The target was a ketosteroid isomerase-related protein from Nitratireductor.

Target sequence: MSQLETRSLVERFLTALNAADWDAATTLVAEDAAIDLPGEERVIGADKLHWYLGQTGRQYRFHVSDLEILVSESGVRAAAEFTLTRNYVDSSDLPEQIRGQSVALQGAIMFEVDDGKITRMTRYERPAE

Starting minibinder sequence: SELRKVAKKLAEKFVEAFKTDKETAKKIARFLIFQAKAGNLSLVSITAKSIAKLDPKFVDVYNKYLGKPASSDVELAKELISFYEELLEELN

All structures and effects on binding reported here were computed, and none was measured experimentally.

The first trial combined L3I, F31Y, A36S and L43P in the binder. L3 (helix 1) had rested on target V103, and F31 (helix 2) against target Q59, Y88, L94, P95 and I98. A36 (helix 2) had no regular partner, and L43 (helix 3) grazed target Y88. In this mutant, predicted binding was greatly diminished, and no reliable complex emerged. A hydroxyl in a largely nonpolar pocket or a proline within a helix could have been responsible.

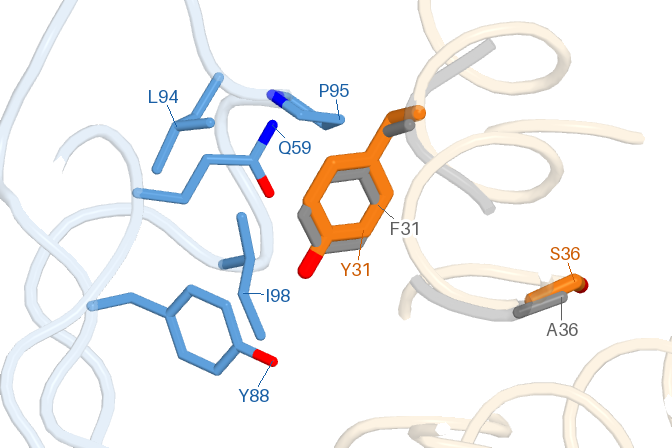
F31Y and A36S overlaid on the parent pose near target Q59, Y88 and P95, with old side chains gray, new ones orange and target residues blue. Dashes in these pictures mark polar contacts in a single prediction; a bond that most other predictions lack is treated as absent in the text.

The second trial introduced S1T, K9Y, F31H and F34T. Binder S1 had no consistent contact, K9 (helix 1) lay against target Q97, F31 filled its pocket, and F34 (helix 2) touched target Q59. Relative to the parent sequence, the variant sharply reduced predicted binding. Its placement was uncertain; exchanging two phenylalanines for smaller, polar residues may have removed needed hydrophobic surface.

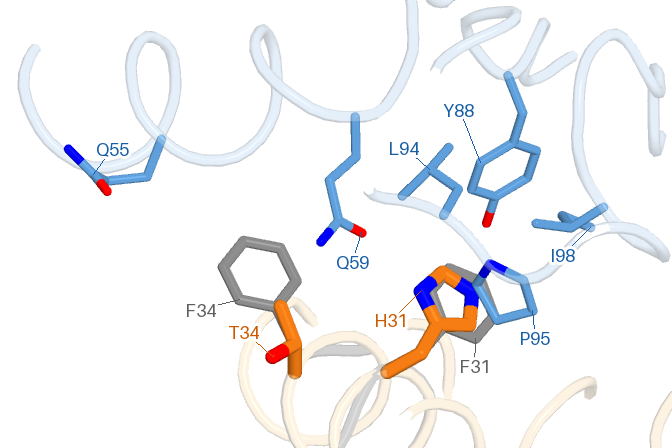
F31H and F34T overlaid on the parent pose near target Q55, Q59, Y88 and P95.

Next, S1Q, R4Q, L10I and F31P were examined. Besides S1 and F31, these replaced two helix 1 residues: R4, which skimmed target P127, A128 and E129, and L10, which met target P95 and Q97. Modelled binding was severely diminished, with no dependable pose. Proline would both remove the aromatic ring and disturb helix 2, although its effect was not isolated.

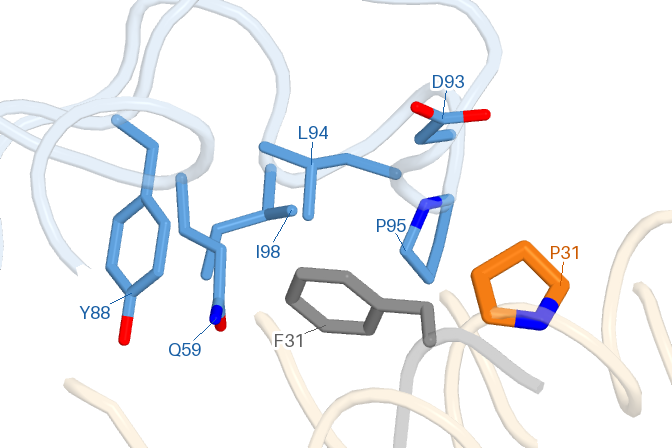
F31P near target Q59, Y88, L94, P95 and I98.

K9R altered the binder lysine beside target Q97. The change left predicted affinity essentially as it was, and was not kept. Arginine retained that contact, and binder L3 also reached target P127. Either long, basic side chain apparently sufficed.

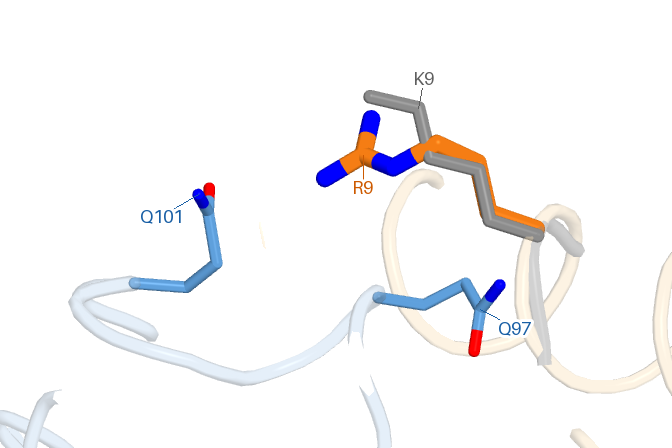
K9R near target Q97 and Q101.

L10I was then tested alone, at the leucine lying on target P95 and Q97. Predicted affinity stood below that of the parent sequence. Isoleucine only brushed target Q97 and I98, and binder V6 lost contact with target I98. Branching nearer the backbone probably fitted this loop less well.

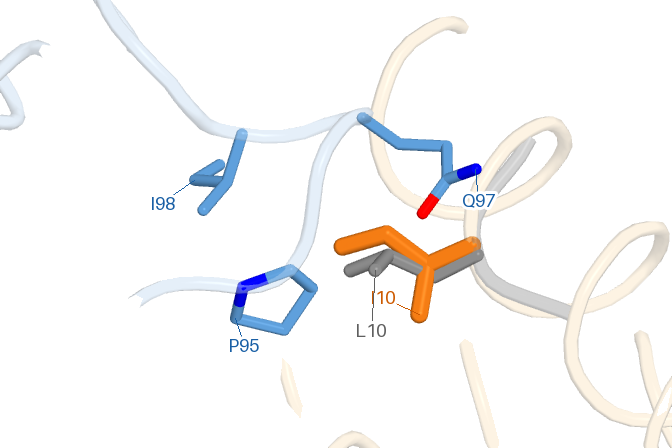
L10I near target P95, Q97 and I98.

The following trial combined V6L, I28S, F34S and Q35I. Binder V6 (helix 1) had contacted target I98 and V103. In helix 2, I28 touched target P95, F34 touched target Q59, and Q35 hydrogen-bonded to target Q59 and Y88. The outcome was a large loss of predicted binding, without a trustworthy pose. The serines offered little nonpolar surface and isoleucine could not form the glutamine's hydrogen bonds, either of which may have contributed.

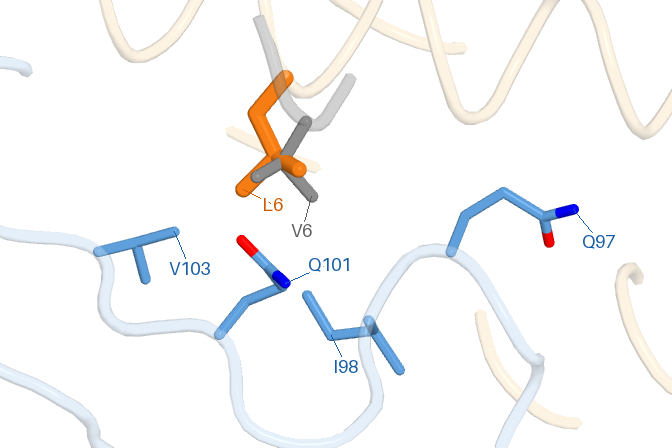
V6L overlaid on the parent pose near target Q97, I98, Q101 and V103.

K78E reversed a charge in binder helix 5 that had no persistent target partner. In this mutant, predicted binding was preserved, and the parent sequence was retained. The glutamate lay near the like-charged target E41, while binder F34 gained contacts with target Q55 and T56. Any repulsion at this peripheral position seemed to cost little.

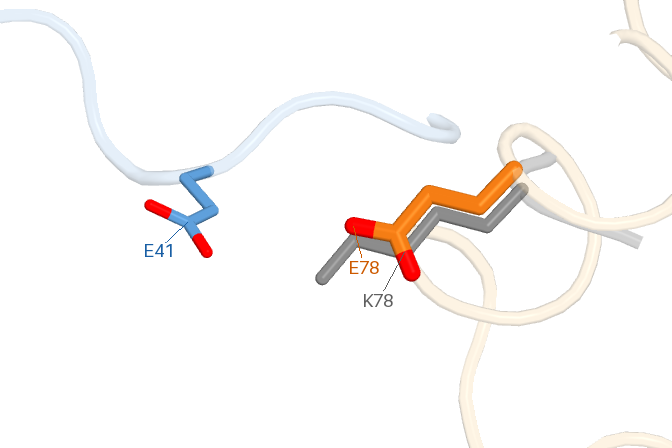
K78E near target E41.

S1L, V6E, Q35A and I46M came next. They affected the free binder terminus, the valine on target I98 and V103, the glutamine bonded to target Q59 and Y88, and a helix 3 isoleucine on target P127. Compared with the parent sequence, the variant greatly reduced predicted binding and could not be placed reliably. A charge against nonpolar residues and the missing glutamine hydrogen bonds were both plausible causes.

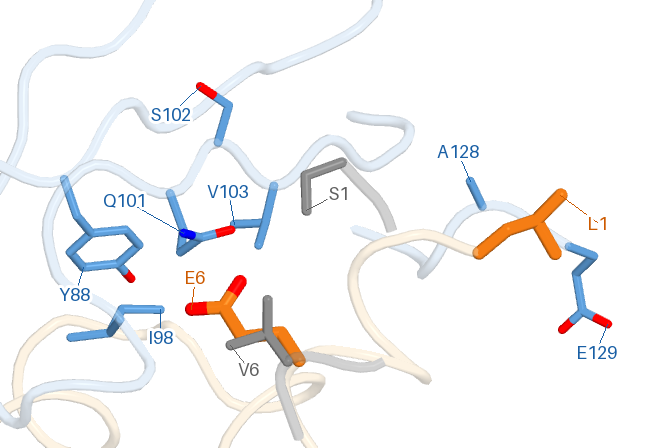
V6E and S1L overlaid on the parent pose near target I98, Q101, V103 and A128.

S42D was then examined in binder helix 3, where serine had touched target P127. Predicted binding was enhanced, and the variant became the parent sequence. Aspartate kept that contact, while binder L41 lost its contact with target G39. These contacts did not explain the gain, though aspartate often stabilizes the start of a helix.

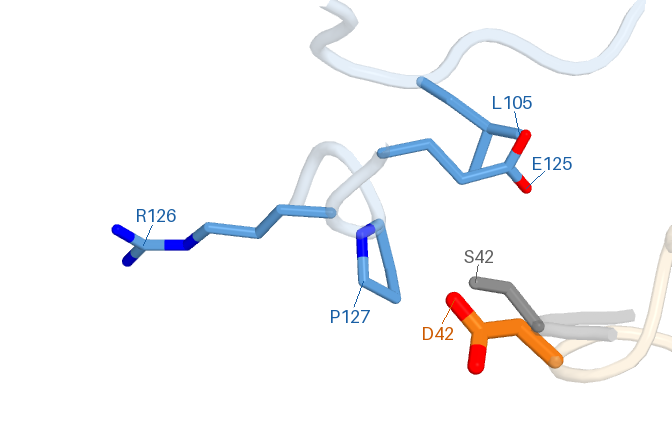
S42D near target L105, E125, R126 and P127.

L3A shortened the binder side chain resting on target V103. The change greatly weakened predicted affinity. Alanine scarcely reached that valine, and binder F31 and V74 lost contact with target Q59 and E40, respectively. Binder N40 exchanged a hydrogen bond to target Y60 for one to Y88. A long nonpolar side chain at position 3 probably helped seat the whole binder.

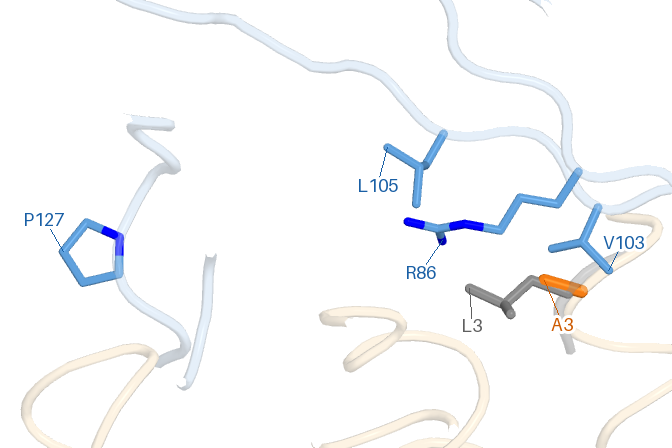
L3A near target V103, L105 and P127.

N40R replaced the asparagine in the loop between binder helices 2 and 3, which had hydrogen-bonded to target Y60 and R86. Predicted affinity stood far below that of the parent sequence. Arginine kept the bond to target Y60 and formed a salt bridge with target E125, but approached target R86 and R123. Its bulk and repulsion from those arginines likely outweighed the new ion pair.

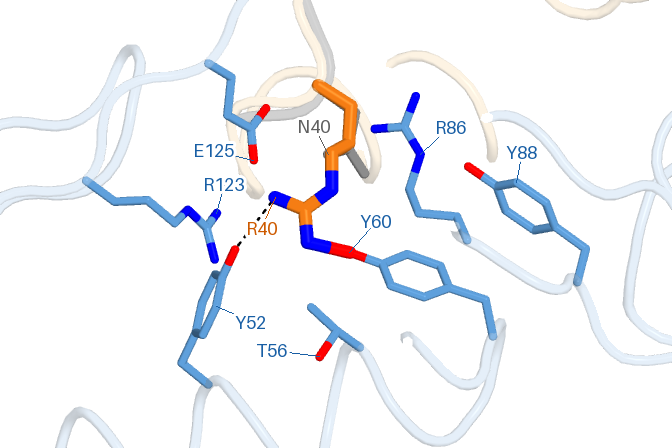
N40R near target Y60, R86, R123 and E125.

F34L, N40D, L41V and K78L were introduced together. Binder F34 had contacted target Q55, T56 and Q59, N40 had bonded to target Y60 and R86, and L41 and K78 had grazed target G39 and E41, respectively. The outcome was a loss of predicted binding. Aspartate formed salt bridges with target R86 and R123 but lay near target E125, so both charges tried at position 40 met a like-charged neighbor. Binder L34 hardly reached target Q59, V41 and L78 had no stable partners, and F31 and Q35 lost packing on target Q59 and Y88, respectively. Poorer packing along helix 2 may have offset the salt bridges, despite new contacts with target L105.

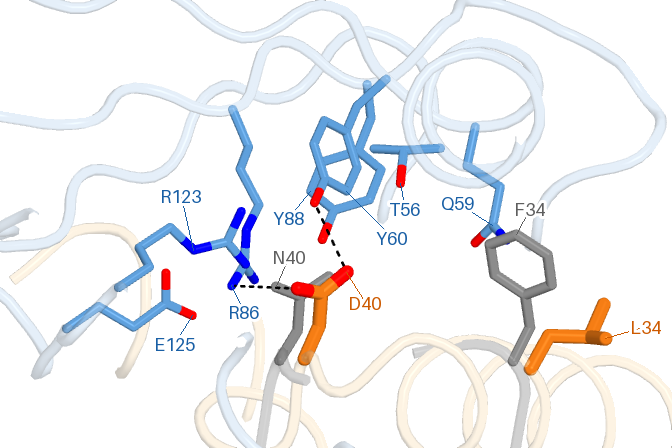
N40D and F34L near target Q59, Y60, R86, R123 and E125.

L3M returned to the binder leucine on target V103. In this mutant, predicted binding was enhanced, and it became the parent sequence, carrying S42D forward. Methionine kept the contact, and binder R4 gained packing and a hydrogen bond to the backbone of target E129. The longer, more flexible side chain may have let helix 1 settle better, consistent with the penalty for alanine.

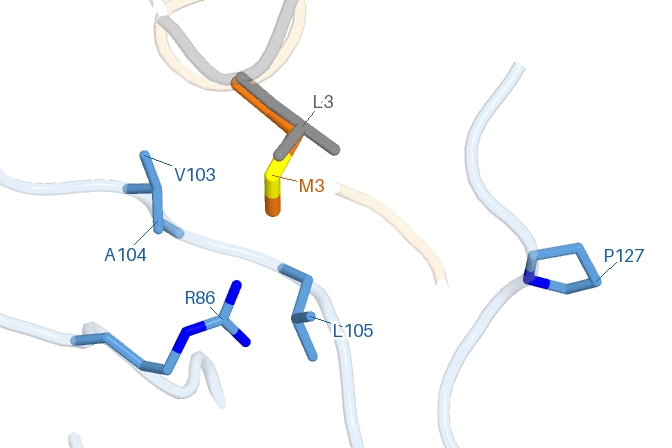
L3M near target V103, L105 and P127.

The next trial combined M3L, F34E, D42S and I46L. Binder M3 had touched target V103, F34 had met target T56 and Q59, and I46 had skimmed target A128. D42 in this parent formed a salt bridge with target R86, close to target E125. The variant strongly reduced predicted binding relative to the parent sequence. Binder L3 and S42 both touched target P127, but the salt bridge was gone, E34 only grazed target Q59, and L46 had no lasting contact. Undoing two favorable changes probably contributed, as may the loss of the aromatic ring.

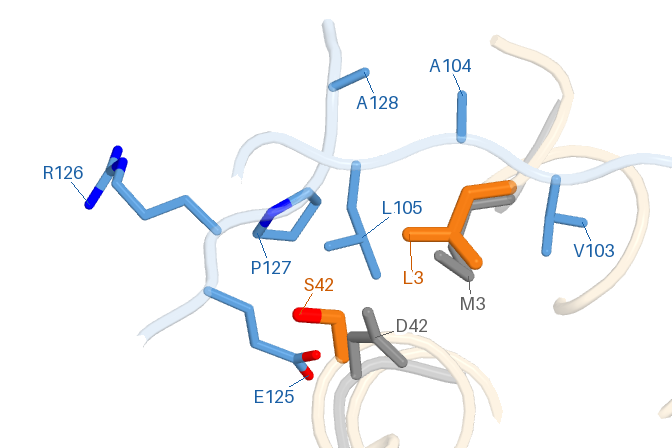
D42S and M3L near target V103, L105, E125 and P127.

V74K was examined in binder helix 5, where valine had lain against target G39, E40 and E41. Predicted binding was diminished. Lysine formed a salt bridge with target E41 but no longer contacted the other two residues. An exposed ion pair apparently did not compensate for the compact valine's fit.

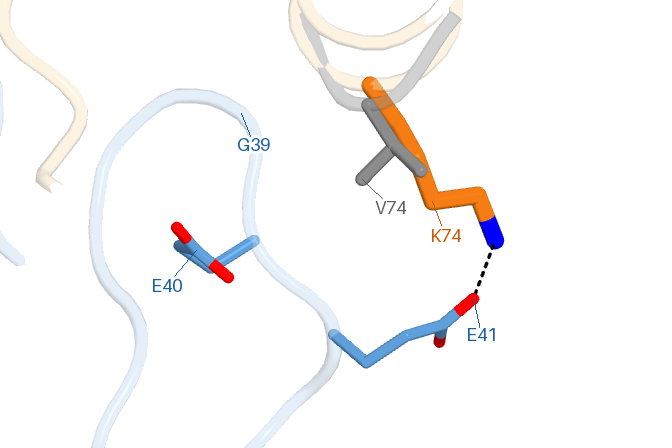
V74K near target G39, E40 and E41.

E2K, K5E, A38F and L41R were then combined. In binder helix 1, E2 had brushed target S102 and V103, and K5 had no regular partner. The backbone of binder A38 (helix 2) had hydrogen-bonded to target Y52, and L41 (helix 3) had lightly touched target G39. The changes improved predicted affinity and were kept. Binder K2 hydrogen-bonded to target Q101, while E5 remained without a partner. Binder F38 packed against target W51, Y52 and Q55, and its backbone bonded to target Y60, which binder N40 no longer did. Binder R41 bonded to the backbone of target P38 and lay along target P38 and G39. The added aromatic packing and hydrogen bonds plausibly helped, but no single change could be credited.

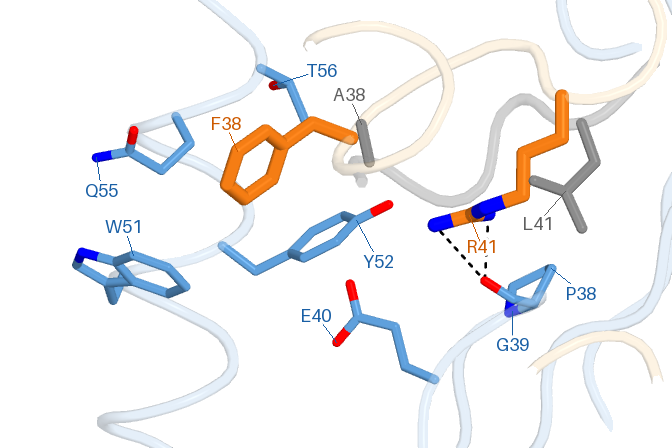
A38F and L41R near target P38, G39, W51, Y52 and Q55.

This variant, carrying E2K, L3M, K5E, A38F, L41R and S42D, was the best overall. Its predicted binding far exceeded that of the starting design, and its interface was modelled with confidence.

Final sequence: SKMREVAKKLAEKFVEAFKTDKETAKKIARFLIFQAKFGNRDLVSITAKSIAKLDPKFVDVYNKYLGKPASSDVELAKELISFYEELLEELN

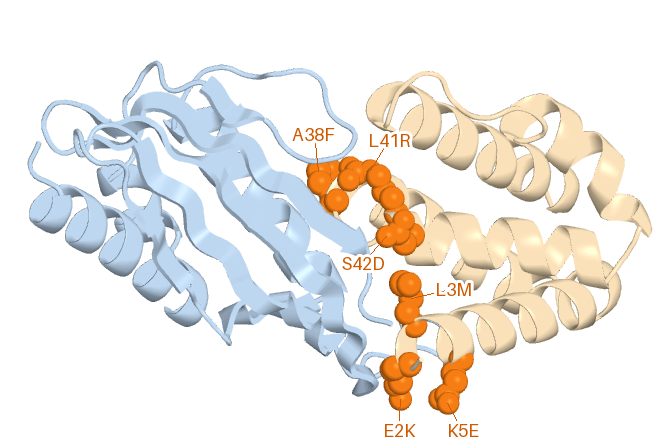
The final complex, with the target pale blue, the binder pale orange and side chains that differ from the start as orange spheres.

For this target, the predictions favored nonpolar side chains along binder helix 1: a long one at position 3 against target V103, methionine being the best tried, and leucine over isoleucine at 10 against target P95 and Q97. On helix 2, the best design kept F31 against target Y88, P95 and I98, F34 against target R58 and Q59, and Q35 hydrogen-bonded to target Q59 and Y88. Every variant altering one of these three fared worse, though always alongside other changes. Aspartate was favored over serine at binder position 42, and valine over lysine at 74. Binder F38 against target W51 and Y52, together with the hydrogen-bonding K2 and R41, was supported only as part of a group.

The predictions argued against shortening position 3, placing arginine at 40 near target R86 and R123, and trading close packing for a salt bridge. Less directly, they also disfavored helical prolines and polar replacements at the nonpolar contacts.